The target is the U8 snoRNA-decapping enzyme of Mizuhopecten yessoensis, possibly just one domain of it.

Target sequence: MSETGWGQLAPYENYGRVDDRKEDFLVISYNEATSEKYATHKHASHTMLLARDPRVLWDLYPSRAAILMQMRFDGVIGFPGGLVDPGEDPVEAANREMVEEVGLDLTKHSISKDNHITSFFNARKSLVLHFFGLEVTLGEFCDIERRNLQAPDYGSEVLFYYSIHQDI

Starting nanobody, numbered sequentially along the chain: EVQLQESGGGLVQAGGSLRLSCAASGRTFSIIGIGWFRQAPGKEREFVAEIVLRRGYAYYADSVKGRFTISRDNAKNTVYLQMNSLKPEDTAVYYCAADLSASFFYDYWGQGTQVTVSS

All structures and binding changes here are computed predictions, not experimental observations.

## Candidate 1

Predicted binding after Y57S+Y106F is worse than that of the starting design. The changes remove an aromatic ring from CDR2 and a hydroxyl from CDR3. Neither design docks reliably, so contacts cannot explain the decline. The starting design stays.

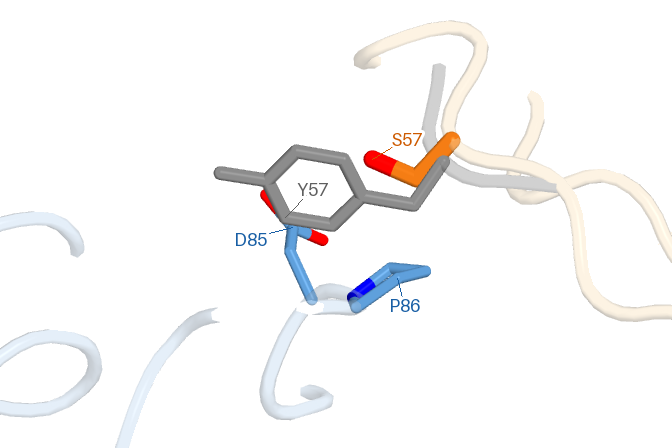
Y57S near target D85 and P86, with the old binder laid onto the new pose (old side chain gray, new orange, target residues blue). In every panel, a dashed line is a polar contact in that particular model; some don't hold up in repeat predictions, and the text doesn't count them.

## Candidate 2

With S103D+Y106N in CDR3, the complex is predicted to be far more stable. A credible pose emerges, in which D103 forms a salt bridge with target R17 and N106 hydrogen-bonds to target K125. An acid and a small amide plausibly suit these basic residues, though their contributions cannot be separated. This becomes the best design so far.

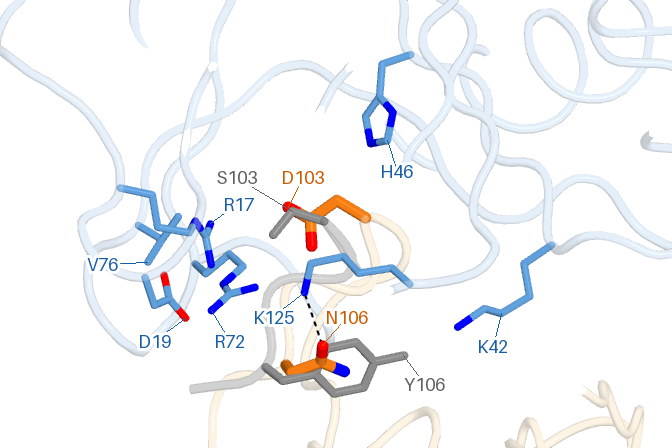
S103D+Y106N with target residues including R17, R72 and K125.

## Candidate 3

Modelled engagement of the target strengthens with R55K. In CDR2, lysine keeps arginine's salt bridge to target D85 and also packs against it, while binder Y57 gains contact with target L83. The slimmer cation may let the loop settle closer. R55K is carried forward.

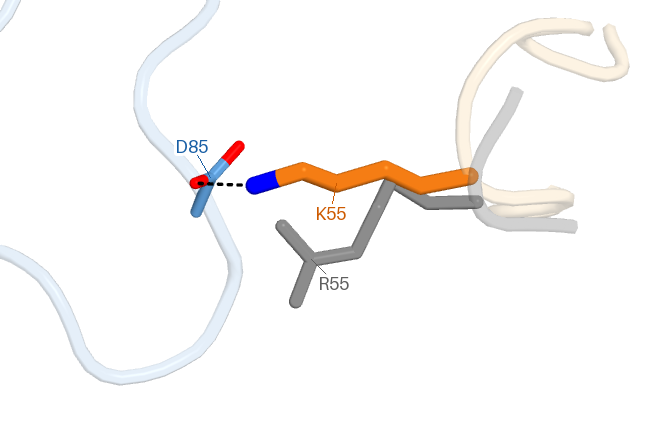
R55K beside target D85.

## Candidate 4

Relative to the best design so far, F105R makes the nanobody a better predicted binder. The CDR3 phenylalanine only grazed target K125, whereas arginine packs against V76 on a target strand. Its long, flexible chain may reach a surface that the ring could not. F105R is kept too.

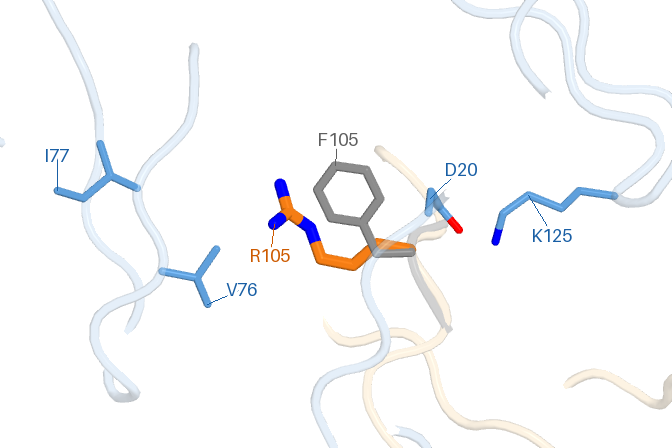
F105R with target D20, V76, I77 and K125.

## Candidate 5

The modelled complex suggests that V52I+S101G leaves binding about the same. In CDR2, isoleucine rests on target L83 as valine did. In CDR3, glycine gives up serine's hydrogen bond to target R72, and binder L100 stops packing there. Either those contacts are dispensable here or the larger isoleucine compensates. Neither change is kept.

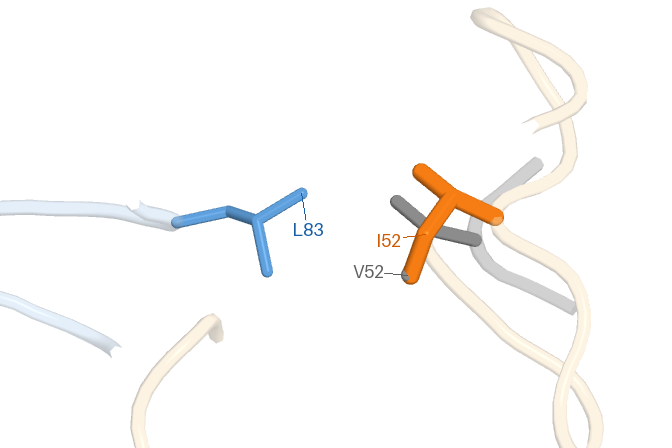
V52I beside target L83.

## Candidate 6

Predicted binding after L100V is far worse than that of the best design so far. This CDR3 leucine lay against target R72, while valine merely brushes R72 and D74. Binder S101 loses its hydrogen bond to R72, and binder D107 its salt bridge. Even with D107 no longer close to the like-charged D74, the shorter, branched side chain seems to unsettle the loop. Leucine stays.

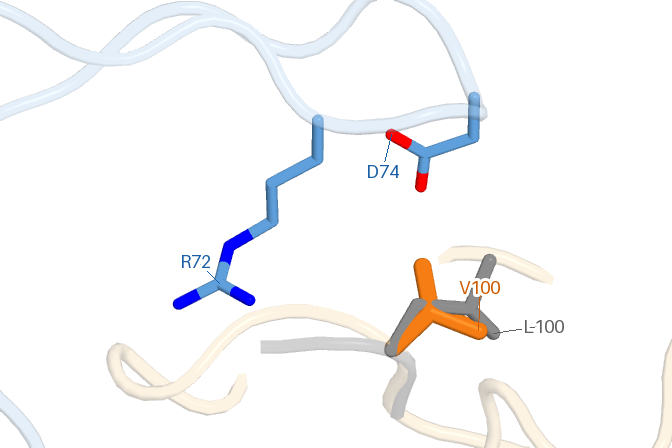
L100V with target R72 and D74.

## Candidate 7

If the binder acquires R27K+S101G, the complex is expected to be much less stable. In CDR1, arginine packed on target F73, but lysine finds no lasting partner. S101 and L100 again lose their hold on target R72, and the salt bridge from framework E44 to target R21 disappears. S101G was tolerated in candidate 5, which casts suspicion on R27K without isolating it: lysine lacks the flat guanidinium that suits aromatic rings. Both changes are dropped.

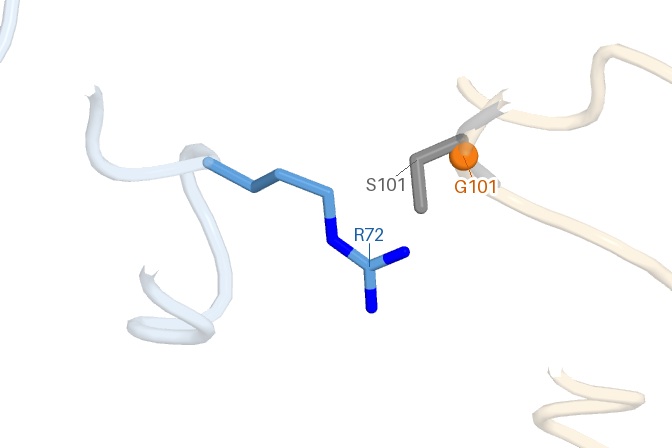
S101G beside target R72.

## Candidate 8

Computed engagement of the target is essentially unchanged by A58T. Neither residue at this CDR2 position makes steady contact, so the added hydroxyl and methyl apparently have little to act on. Alanine stays.

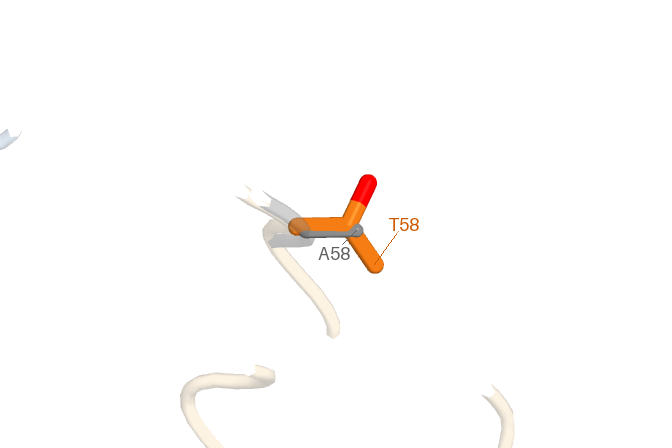
A58T, with no target residue close enough to draw.

## Candidate 9

Against the best design so far, Y59I+R105N gives a far poorer predicted binder. Y59 in CDR2 had packed on target H41 and K42, and R105 in CDR3 on target V76. The variant has no dependable pose. Both replacements shorten a contacting side chain, and either could be responsible. Neither is kept.

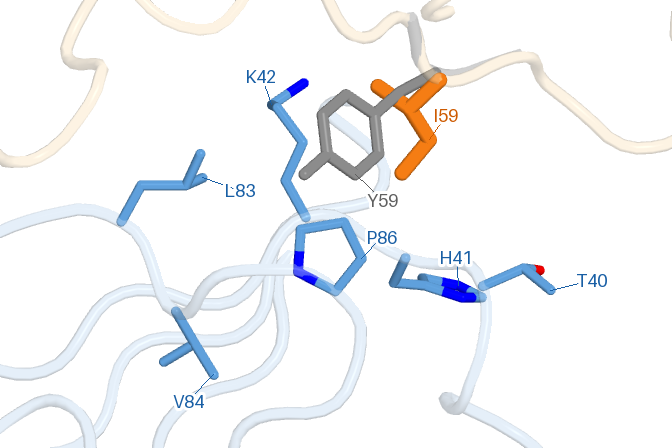
Y59I near target H41 and K42, with the variant laid onto the earlier design's pose.

## Candidate 10

The model suggests that R27L+Y108S loosens binding. Leucine in CDR1 fails to keep arginine's packing on target F73, and serine in CDR3 loses tyrosine's faint touch on target G16. Binder L100 gains a backbone hydrogen bond to target R72, apparently too little to compensate. The result again hints that arginine suits position 27, though Y108S may contribute. The pair is dropped.

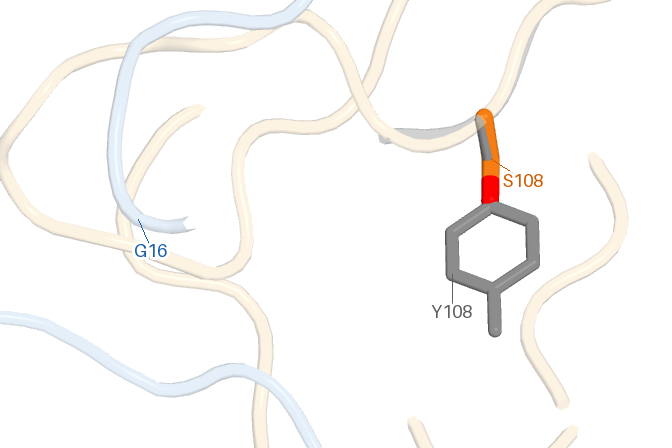
Y108S near target G16.

## Candidate 11

After R105L+D107E in CDR3, predicted binding is far below that of the best design so far. Residue 105 leaves target V76 for F25, K125, L127 and L129, and the longer acid at 107 switches its salt bridge from target R72 to K125. Binder L100 and S101 also let go of R72, and binder E44 of target R21. The new hydrophobic packing seems to come at the cost of the loop's earlier arrangement. Neither change is adopted.

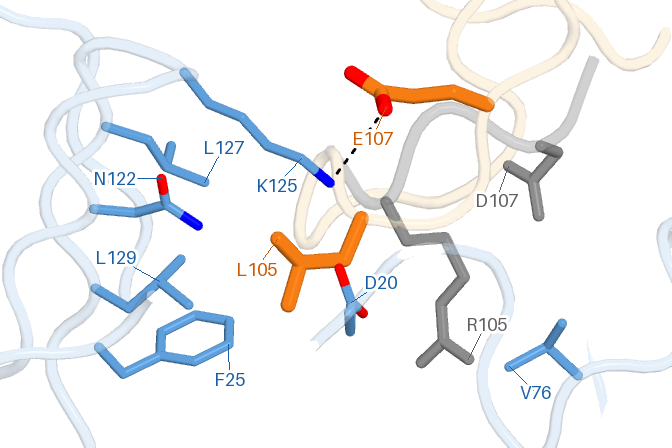
R105L+D107E with target residues including F25, V76, K125, L127 and L129.

## Candidate 12

With S101G+F104T in CDR3, the complex is predicted to be far less stable. S101 had hydrogen-bonded to target R72. F104 had packed on target K42, L83 and L127, with a backbone hydrogen bond to K125. No trustworthy pose remains. Given candidate 5, the likelier cause is that threonine cannot fill the ring's space. The pair is discarded.

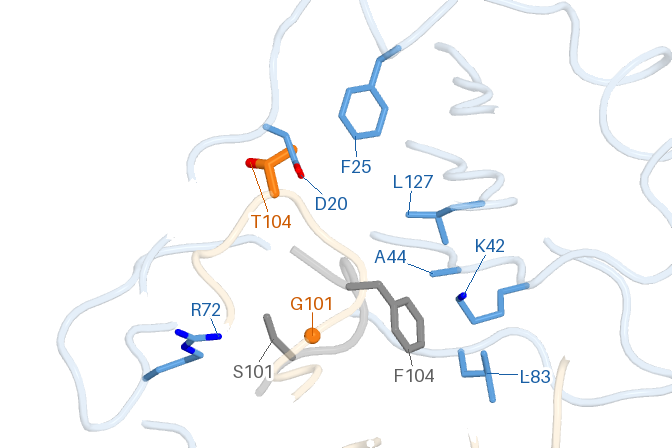
S101G+F104T near target K42, R72, L83 and L127, with the variant laid onto the earlier design's pose.

## Candidate 13

Modelled engagement falls sharply with F104Q+N106V in CDR3. Glutamine hydrogen-bonds to target K42 and still packs on L83 and L127, but the backbone bond to K125 is gone. Valine cannot reproduce asparagine's hydrogen bond to K125 either. The pose shifts, taking binder Y57 off target L83 and binder L100 off target R72. Both changes may loosen the grip on K125, and neither is kept.

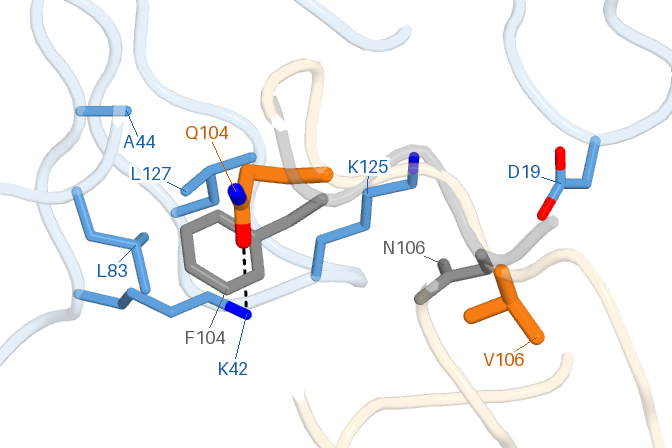
F104Q+N106V with target residues including K42, L83, K125 and L127.

## Candidate 14

Compared with the best design so far, Y59N makes a much poorer predicted binder. This CDR2 change alone leaves the complex without a reliable pose. Tyrosine's broad ring probably covers target H41 and K42 as a small amide cannot, and losing it may also explain candidate 9. Tyrosine stays.

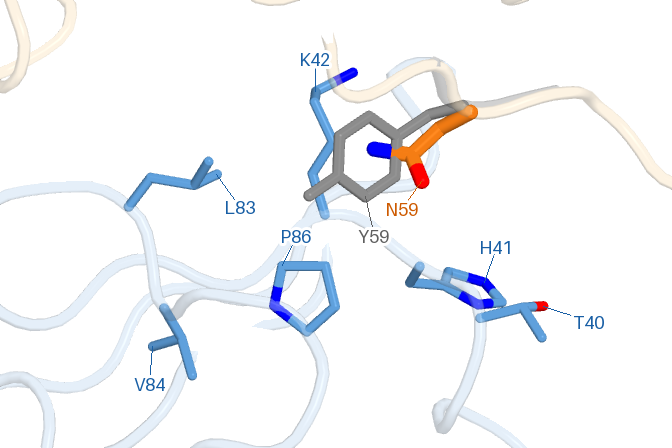
Y59N near target H41 and K42, with the variant laid onto the earlier design's pose.

## Candidate 15

The modelled complex suggests that Y57F+L100Y greatly weakens binding. In CDR2, phenylalanine keeps tyrosine's packing on target D85 and P86 but loses L83. In CDR3, Y100 lies against target D74 instead of R72. The salt bridges from binder D107 to target R72 and from binder E44 to target R124 break. Tyrosine may be too bulky where valine was too short, although Y57F could share the blame. Both changes are dropped.

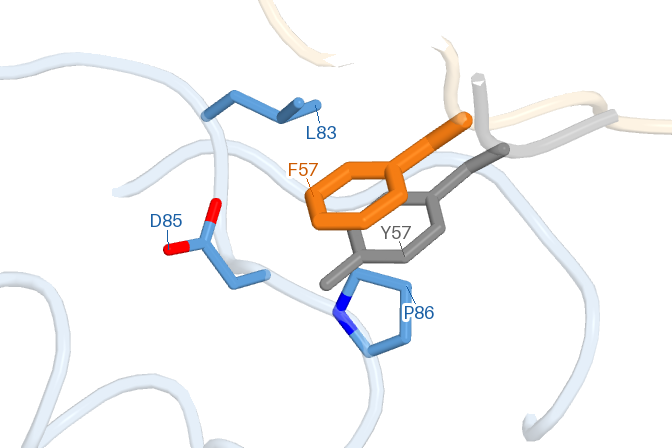
Y57F with target L83, D85 and P86.

## Candidate 16

Predicted binding after F104Q alone is far worse than that of the best design so far. Glutamine in CDR3 retains only the packing on target L83, losing K42, L127 and the backbone bond to K125. Binder Y57 also leaves L83. A polar, flexible side chain appears to be a poor substitute for the ring among these strand residues, and this change could account for candidate 13 by itself. Phenylalanine stays.

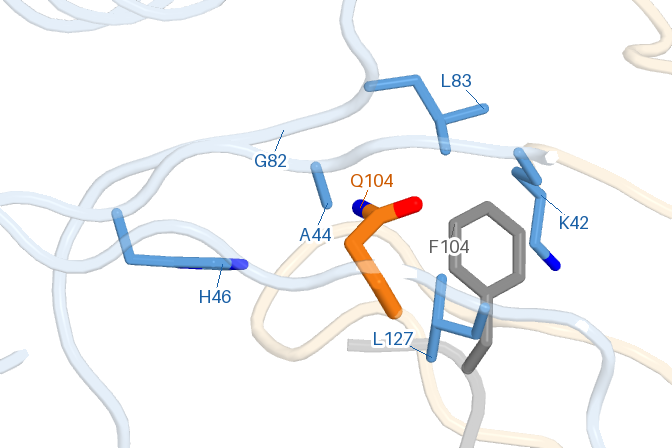
F104Q with target residues including K42, L83 and L127.

## The final design

The best design overall is candidate 4, carrying R55K+S103D+F105R+Y106N. It has a confidently modelled interface and is predicted to bind far better than the starting design.

Final sequence: EVQLQESGGGLVQAGGSLRLSCAASGRTFSIIGIGWFRQAPGKEREFVAEIVLRKGYAYYADSVKGRFTISRDNAKNTVYLQMNSLKPEDTAVYYCAADLSADFRNDYWGQGTQVTVSS

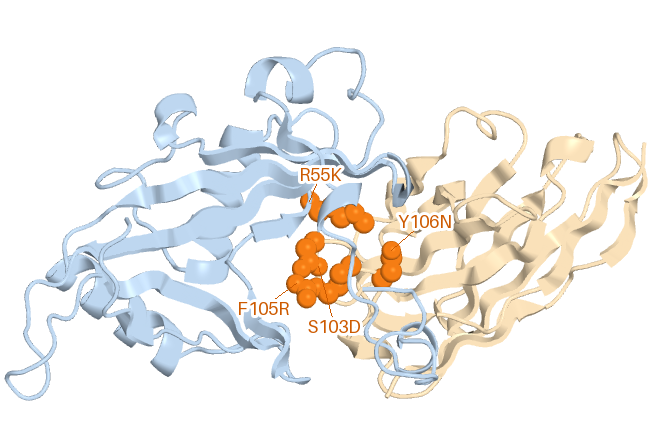
The final complex, with the target pale blue, the binder pale orange and side chains that differ from the start as orange spheres.

## What this target wants

The predictions favor aromatic rings at binder positions 104 and 59: phenylalanine against target K42, L83 and L127, and tyrosine against H41 and K42. They also favor leucine at 100, against target R72. Single changes at each of these positions sharply weaken predicted binding.

Lysine is preferred at binder 55, pairing with target D85, and arginine at 105, packing on target V76. D103 and N106 help as a pair, though only N106's bond to target K125 persists in the final model. Paired changes give weaker support for keeping binder R27 on target F73, Y57 on L83, D85 and P86, and D107 on R72. The binder's framework also takes part, with E44 pairing with target R21 and R124, and F37 and F47 packing on target K125, but these positions are untested.

The predictions argue against smaller or polar replacements for the rings at 59 and 104, and against changes that pull CDR3 broadly away from target R72, even when new contacts appear elsewhere. Binder position 58 tolerates threonine without predicted gain.